A tyrosine on a surface helix gives this site its character: a broad aromatic face, with three aspartates in a row just before it in the chain. Small and greasy residues surround it, so the site offers a binder both something oily to cover and negative charge to answer.

The target is the YjbR protein from Caulobacter, possibly one domain of it. The binder is a nanobody, a single antibody domain that reaches its target mainly through three loops, CDR1 to CDR3. Residue numbers simply count along each chain as shown, not by an antibody numbering scheme.

Target sequence: MTREHIMTPDAFSSLATRLSPAVKSHRVLDTVQFRLGGRAFATLGWPEAGRAVVKLSLKDQAAALALSDAVSVDASRPRNSGLTLIRLERIDDDAMAYILTAAFSEAYAKAARSQPARGRAATLGVG

Starting binder sequence: QVQLVESGGGLVQPGRSLRLSCAASGYTISGKVLAWYRQAPGKQRELVASITKRDIKIYADSVKGRFTISRDNGKNTVYLQMNSLKPEDTAVYYCNVLFLPYWGQGTQVTVSS

Folding the sequences together gives this model.
Amino acid sequence: MTREHIMTPDAFSSLATRLSPAVKSHRVLDTVQFRLGGRAFATLGWPEAGRAVVKLSLKDQAAALALSDAVSVDASRPRNSGLTLIRLERIDDDAMAYILTAAFSEAYAKAARSQPARGRAATLGVG
Amino acid sequence: QVQLVESGGGLVQPGRSLRLSCAASGYTISGKVLAWYRQAPGKQRELVASITKRDIKIYADSVKGRFTISRDNGKNTVYLQMNSLKPEDTAVYYCNVLFLPYWGQGTQVTVSS
Repeated sequence: MTREHIMTPDAFSSLATRLSPAVKSHRVLDTVQFRLGGRAFATLGWPEAGRAVVKLSLKDQAAALALSDAVSVDASRPRNSGLTLIRLERIDDDAMAYILTAAFSEAYAKAARSQPARGRAATLGVG
Repeated sequence: QVQLVESGGGLVQPGRSLRLSCAASGYTISGKVLAWYRQAPGKQRELVASITKRDIKIYADSVKGRFTISRDNGKNTVYLQMNSLKPEDTAVYYCNVLFLPYWGQGTQVTVSS
């Protein structure tokens, strides 16, 4: 039944890439990074096969922890890092969708804040 | 046959409000992750808001505090309340069930003096 279906690496990749055409996937060793504007917001296969890490705001991390027992904070990292570990075999697709959407939204906001202001001054392309 | 029909767009002055609706047919939205996207001319389609089956809501920074996503499972409809509209909110707005490839035709929102 789909409600009890284990999240697969392929389903994770599909979720991540369908958030936006601007999401790029990139293989790094035995992992796949999902990037927006050159920033990875999710990594599949880290720290090992069957797991993933996503970068969340602290507010969204707290919500993700409350949503599923498949979600944990990496206790070896500073509390304010936002790095959030996921066990794919324990998470359903709906919870994974929320978490990936939250990670993407945080990455999108950071990319928007990093846009150089001088880009507006160069809009004509002639001057 | 899954259909998503967006409505409620229009031409409004800055500072005004609009409420968008997205009616689904051939598919039950209860228990699904729903989202609103927008696409301005020459730009990539961007996520505006999403809502989980437990009503956990996510917003783009550019709309936080101004827009509210909600759903009515009994009417099989998702909503986007848009307050304090700005010219940069001008776009075609689409609803989507986040992991399905179904898109409607969208509804145009134009915010202009």

The tyrosine is the target's Y98, and the aspartates are D92, D93 and D94. In the starting model, the binder's CDR2 residues T52, I56 and I58 pack against Y98, while its CDR3 residues L98 and F99 lie over the target's L19 and L15. Both the structures and the verdicts on binding are computed; nothing here has been measured in a lab. Each variant is compared with the working design, the best one so far.

### S50H

Q: S50 sits in the binder's CDR2. What happens when this small serine becomes histidine?

A: The change is predicted to be strongly damaging, so the working design keeps S50. Serine makes only slight contact with the target's T101. With H50, the model no longer settles on a pose it can trust, so there are no new contacts to read. Histidine's larger ring is probably hard to fit here.

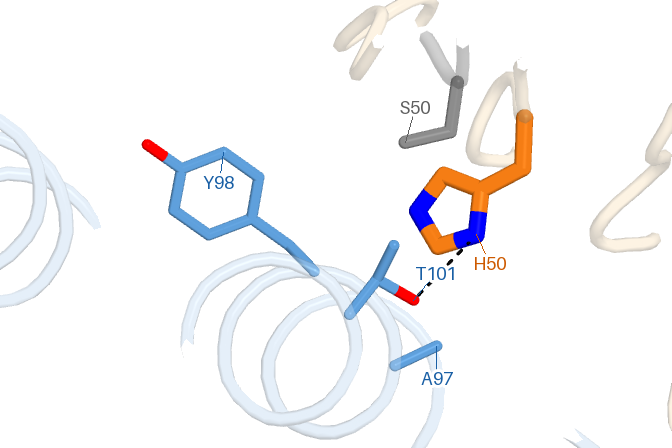
The S50H change beside the target's A97, Y98 and T101 (blue), with the old side chain in gray and the new one in orange. Dashes in these pictures mark polar contacts in a single prediction; the discussion ignores those that don't recur across predictions.

### L100E

Q: L100 is in CDR3. How does the design respond when this greasy residue becomes a negatively charged glutamate?

A: This one is predicted to be advantageous, and E100 joins the working design. L100 makes a hydrogen bond to the target's R18 through its backbone; E100 loses that bond and only grazes R18. Elsewhere, the binder's L47 now packs on the target's T101. A polar side chain is perhaps more at ease than a greasy one beside charged R18.

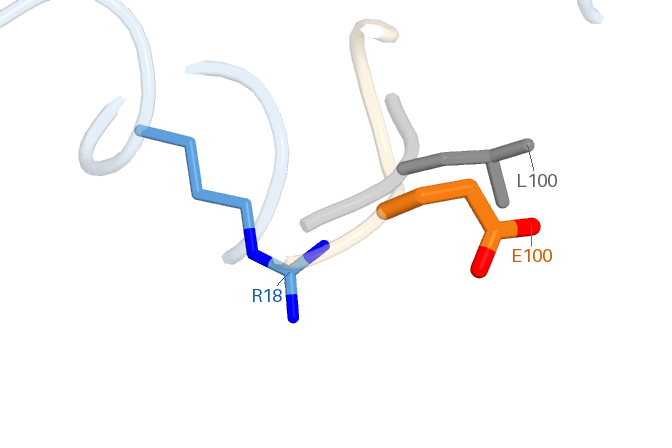
The L100E change beside the target's R18.

### L98S

Q: Also in CDR3 is L98. Can a small, polar serine take the place of this leucine?

A: Strongly damaging, by prediction, and L98 stays. The leucine's own contact looks modest, a light touch on the target's T101, yet with S98 the model finds no pose it can stand behind. The likely loss is greasy bulk, which serine cannot supply.

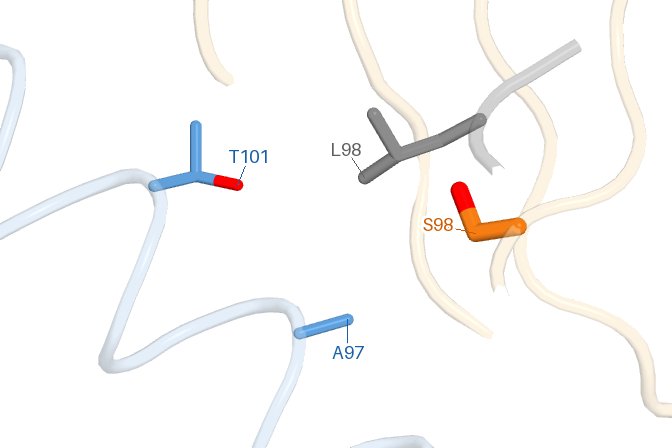
The L98S change beside the target's A97 and T101.

### I56L

Q: I56 lies in CDR2. Isoleucine and leucine have the same number of atoms, branched differently. Does the swap matter?

A: It is predicted to be advantageous, and L56 is carried forward. Both side chains pack on the target's L67 and Y98, so the direct contacts don't explain the gain. Elsewhere, the binder's Y59 gains a backbone hydrogen bond to the target's S105 and its D61 a salt bridge with the target's R113, while L47 loses its packing on T101.

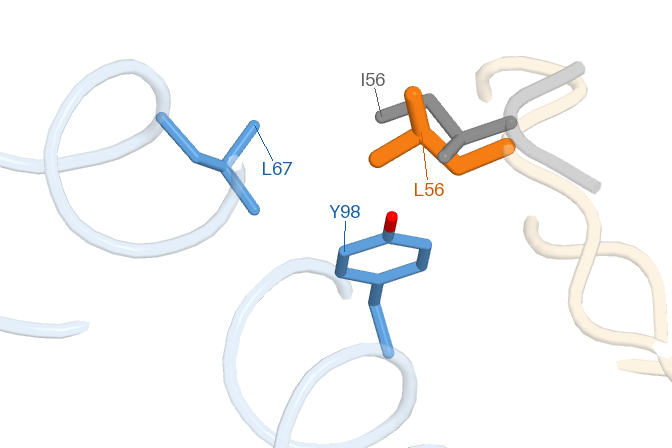
The I56L change beside the target's L67 and Y98.

### L98A

Q: Back to L98 in CDR3. What if the side chain stays nonpolar but shrinks to alanine?

A: Such a trim is predicted to be damaging, and the working design holds on to L98. The leucine packs on the target's L15 and L19; A98 keeps no steady contact with the target at all. Alanine is greasy enough but probably too short to fill the space.

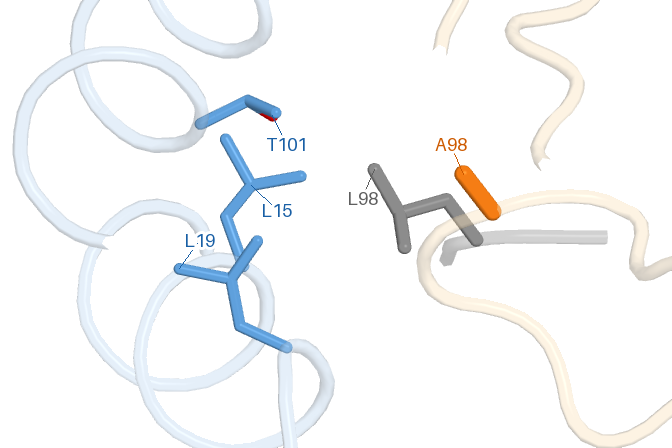
The L98A change beside the target's L15, L19 and T101.

### S50R

Q: At S50 in CDR2, what does a long, positively charged arginine do?

A: It is predicted to be strongly damaging, so S50 remains. On paper the new residue does more: S50 only brushes the target's T101, whereas R50 packs on it and hydrogen-bonds to it. The binder's E46 and L47 gain contacts too. Against that, Y59 loses its bond to S105, D61 its salt bridge with R113, and F99 its packing on A97. Arginine's bulk may be pushing neighbors out of place.

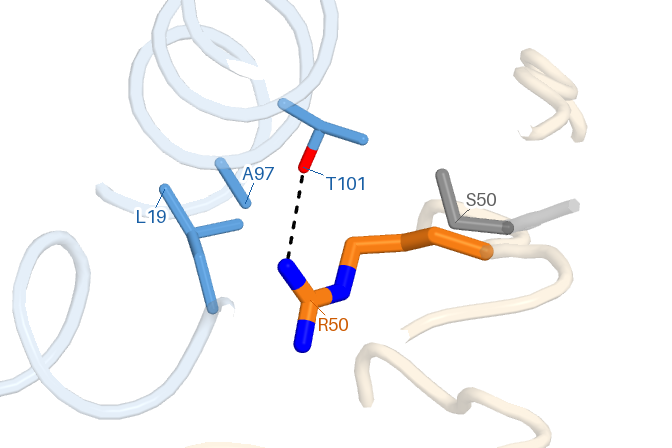
The S50R change beside the target's L19, A97 and T101.

### L56V

Q: L56 in CDR2 came in with an earlier change. Can it be shortened to valine?

A: No: the change is predicted to be strongly damaging, and L56 stays. Leucine packs on both the target's L67 and Y98, but V56 reaches only Y98. The binder's Q44, Y59 and D61 also lose contacts, with the target's A22, S105 and A109 respectively. Valine is one carbon smaller, which probably leaves L67 uncovered.

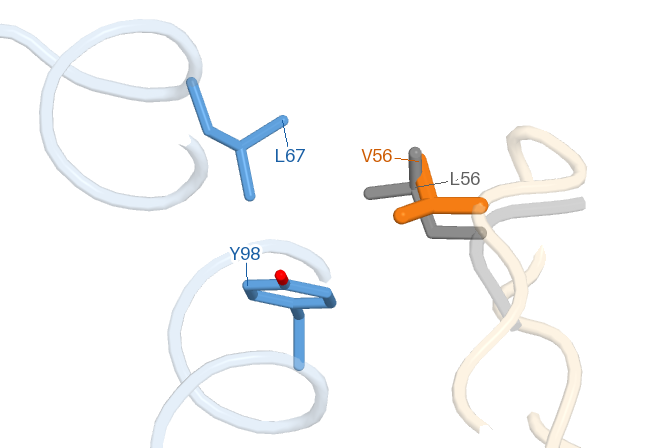
The L56V change beside the target's L67 and Y98.

### R54Y

Q: R54 in CDR2 is positively charged. Would an aromatic, uncharged tyrosine serve in its place?

A: This variant is predicted to be strongly damaging, and R54 is kept. The arginine forms salt bridges with the target's D92 and D94, plus a backbone hydrogen bond to D94. Y54 merely packs on D94. The plain reading is that tyrosine has no positive charge to offer these acids.

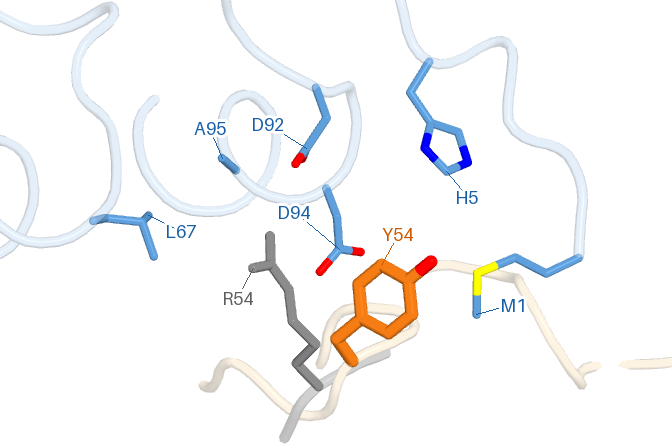
The R54Y change beside the target's M1, H5, L67, D92, D94 and A95.

### E100S

Q: Does the glutamate at position 100, in CDR3, need its size and charge, or will serine do?

A: Serine is predicted to be tolerated, with little to separate the two; the working design keeps E100. Both residues only skim the target's R18. L47 gains packing on T101, while Y59 and D61 lose contacts with S105 and A109. Since the side chain touches so little, its exact identity may matter little as long as it is polar.

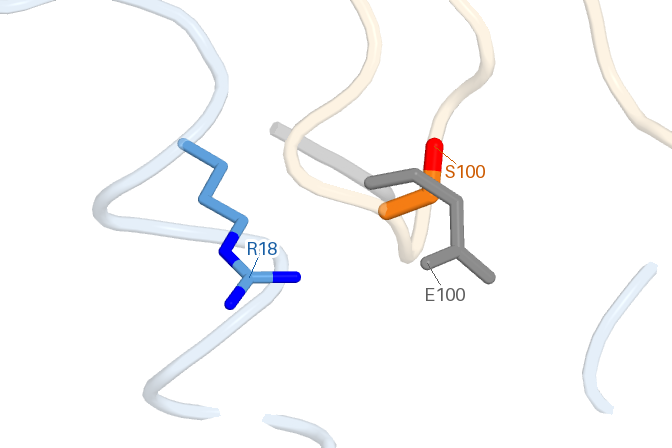
The E100S change beside the target's R18.

### I58F

Q: I58 is another CDR2 residue. What does replacing it with the flat ring of phenylalanine bring?

A: The larger residue is predicted to be advantageous, and F58 enters the working design. I58 packs on the target's Y98, T101 and A102; F58 covers all three and adds S105. Q44 and L47 also gain contacts, though Y59 loses its bond to S105 and D61 its contacts with A109 and R113. The broader greasy surface is a reasonable explanation.

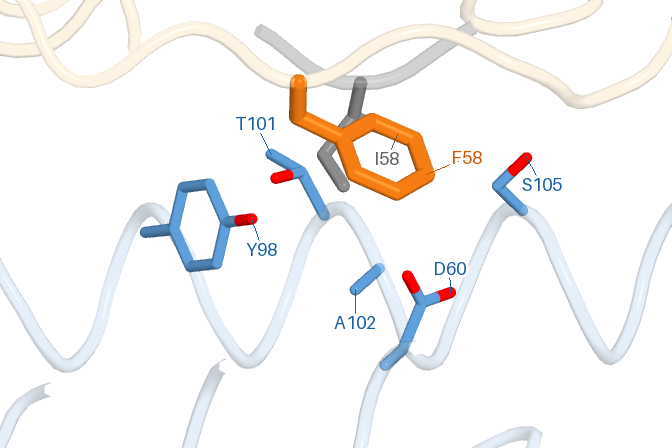
The I58F change beside the target's D60, Y98, T101, A102 and S105.

### S50D

Q: Aspartate is only a little larger than serine, but negatively charged. Does it suit position 50 in CDR2?

A: It is predicted to be strongly damaging, and S50 stays put. The contacts alone would not suggest this: S50 hydrogen-bonds to the target's T101, and D50 keeps that bond and packs on T101 as well. A buried-looking spot with little room for added size or charge would fit the result, though that is an inference.

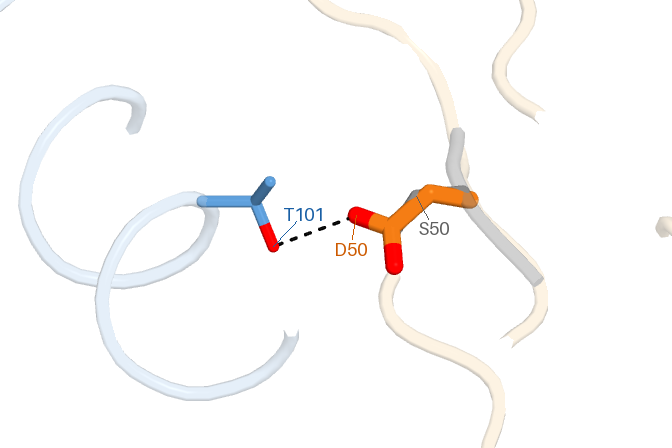
The S50D change beside the target's T101.

### L98I

Q: If L98 in CDR3 becomes isoleucine, keeping its size and greasiness, does the new shape matter?

A: The swap is predicted to be tolerated, about level with the working design, which retains L98. Leucine lightly touches the target's L19 and T101; I98 lightly touches L15, R18 and T101. Equal greasy bulk is probably what lets isoleucine stand in.

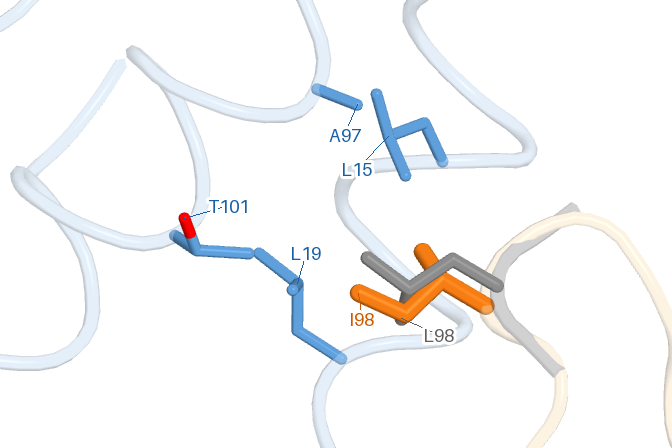
The L98I change beside the target's L15, L19, A97 and T101.

### K53R

Q: K53 in CDR2 is positively charged, and so is arginine. Is one as good as the other?

A: Arginine is predicted to be tolerated, with no clear gain, so K53 stays. The lysine has a salt bridge with the target's D93 and a backbone hydrogen bond to D94. R53 keeps both, adds a salt bridge with D94 and packs on H5. The shared positive charge likely explains why the two come out alike; the extra contacts bring no visible benefit.

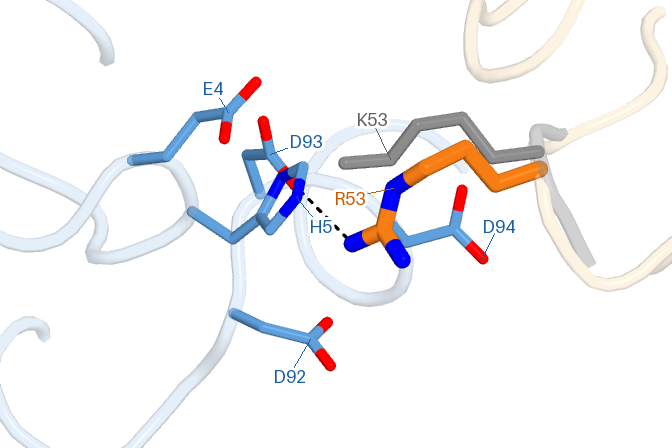
The K53R change beside the target's E4, H5, D92, D93 and D94.

### F58G

Q: What remains at position 58 in CDR2 if the phenylalanine is cut back to glycine, with no side chain?

A: The removal is predicted to be damaging, and F58 is retained. F58 packs on the target's Y98, T101, A102 and S105, and G58 has no steady contact with any of them. Losing the whole greasy surface is the likely cause.

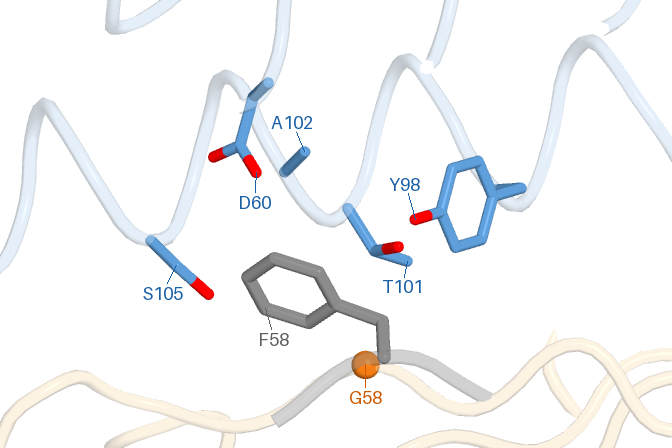
The F58G change beside the target's D60, Y98, T101, A102 and S105.

### F99L

Q: F99 sits in CDR3. Can a leucine replace its aromatic ring?

A: Leucine is predicted to be tolerated, roughly matching the working design, which keeps F99. The phenylalanine packs on the target's L15 and A97 and makes a backbone hydrogen bond to R18. L99 holds only the packing on L15. That remaining greasy contact may be enough to offset the losses.

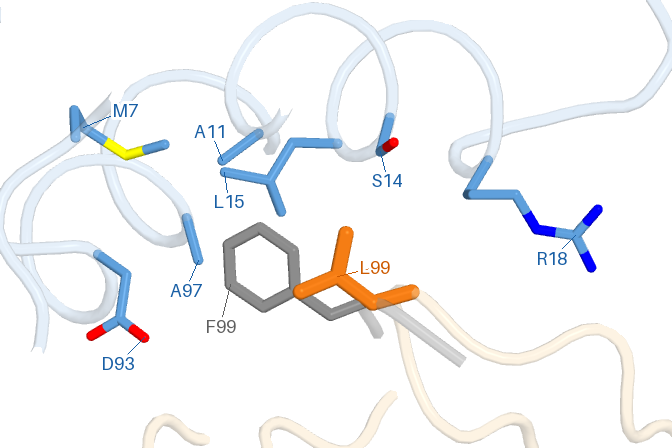
The F99L change beside the target's M7, A11, S14, L15, R18, D93 and A97.

### L98R

Q: How does L98 in CDR3 fare when it becomes a long, charged arginine?

A: The prediction is strongly damaging, and L98 stays. R98 seems busier than the leucine, which lightly touches the target's L19 and T101: it hydrogen-bonds to T101 and to the backbone of L15, and packs on L19. Those bonds evidently don't make up for the change, perhaps because a charge sits poorly in a greasy spot.

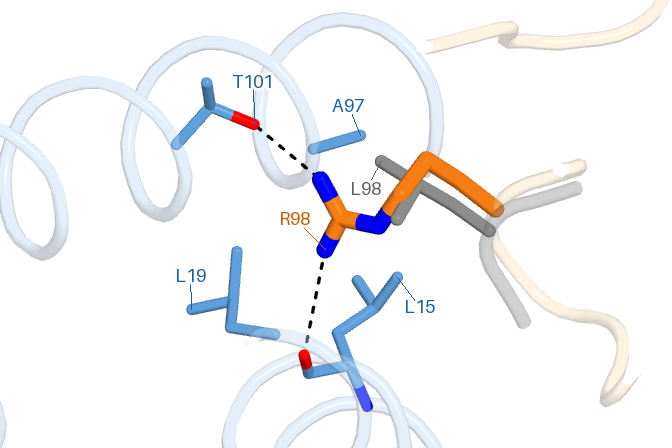
The L98R change beside the target's L15, L19, A97 and T101.

### E100Q

Q: Glutamine is nearly the same shape as glutamate but neutral. Does E100 in CDR3 need its charge?

A: Apparently not: glutamine is predicted to be tolerated, on a par with the working design, where E100 remains. Either side chain just grazes the target's R18. D61 picks up a salt bridge with the target's K59, without a visible gain. A polar residue seems to suffice here, charged or not.

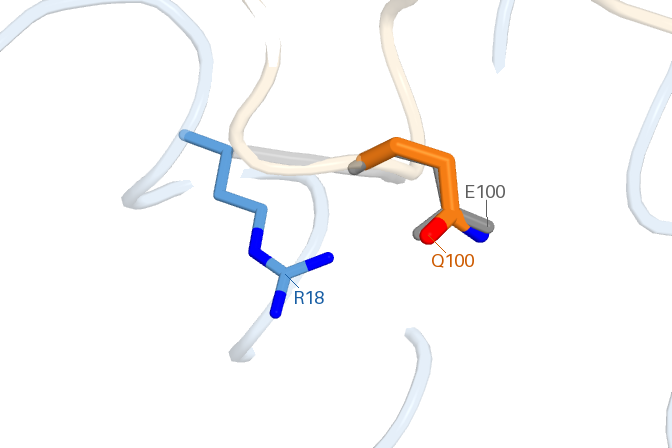
The E100Q change beside the target's R18.

### T52V

Q: Valine matches threonine closely in size but lacks its hydroxyl. Can it replace T52 in CDR2?

A: The change is predicted to be strongly damaging, and T52 stays. Threonine hydrogen-bonds to the target's D94 and packs on D94 and Y98; V52 only skims A97 and Y98. The whole pose shifts as well, and K53 loses its salt bridge with D93. The missing hydroxyl is the likely root, since valine cannot make that hydrogen bond.

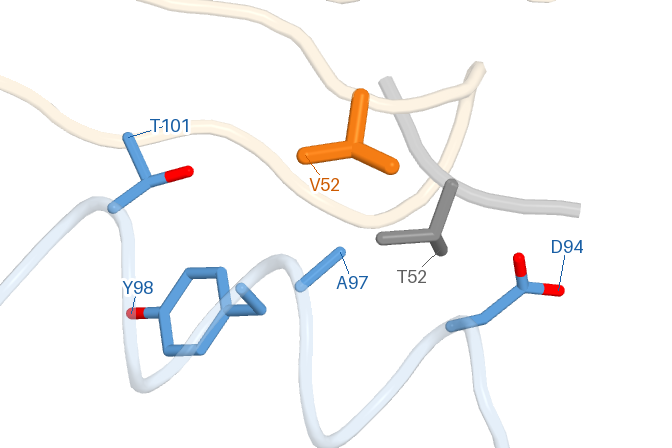
The T52V change beside the target's D94, A97, Y98 and T101.

### The design that results

The best design overall carries three changes from the start: L100E, I56L and I58F. Its binding is predicted to be far better than the starting design's, and the model is confident of its interface.

Final binder sequence: QVQLVESGGGLVQPGRSLRLSCAASGYTISGKVLAWYRQAPGKQRELVASITKRDLKFYADSVKGRFTISRDNGKNTVYLQMNSLKPEDTAVYYCNVLFEPYWGQGTQVTVSS

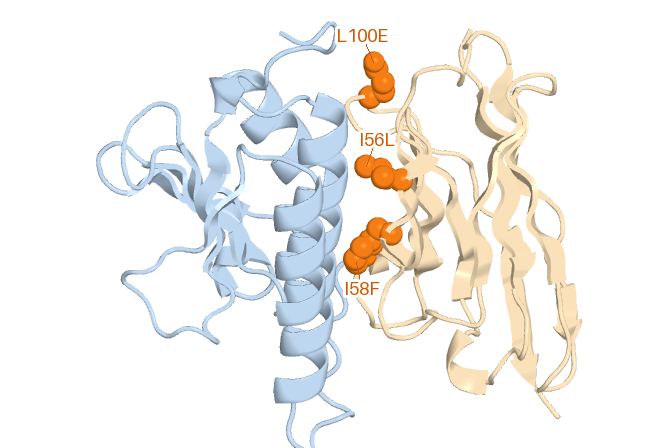
The whole final complex, with the target in pale blue, the binder in pale orange, and the side chains that differ from the start as orange spheres.

### What this target wants from a binder

The predictions favor a CDR2 that does two jobs. Toward the target's aspartates, it needs positive charge: R54 far outdoes tyrosine, and lysine or arginine serves at position 53. T52 adds a hydrogen bond to D94 that valine cannot replace. Toward the target's Y98, it needs greasy cover: leucine at 56, where isoleucine is weaker and valine much worse, and phenylalanine at 58, ahead of isoleucine and glycine.

Between these, position 50 favors a small, neutral serine. Histidine, arginine and aspartate all fare far worse, two of them despite added contacts with T101, so more contacts do not guarantee a better design.

In CDR3, position 98 favors a bulky greasy residue, leucine or isoleucine; alanine, serine and arginine are all worse. Phenylalanine or leucine works at 99, over the target's L15. At 100, near R18, polar residues do better than leucine, with glutamate, glutamine and serine about equal.

The things to avoid are extra bulk or charge at 50, polar or shortened side chains at 98, and the loss of positive charge at 54. V33, Y37 and L47 also touch the target in the final model, but no change was tried there, so their importance remains open.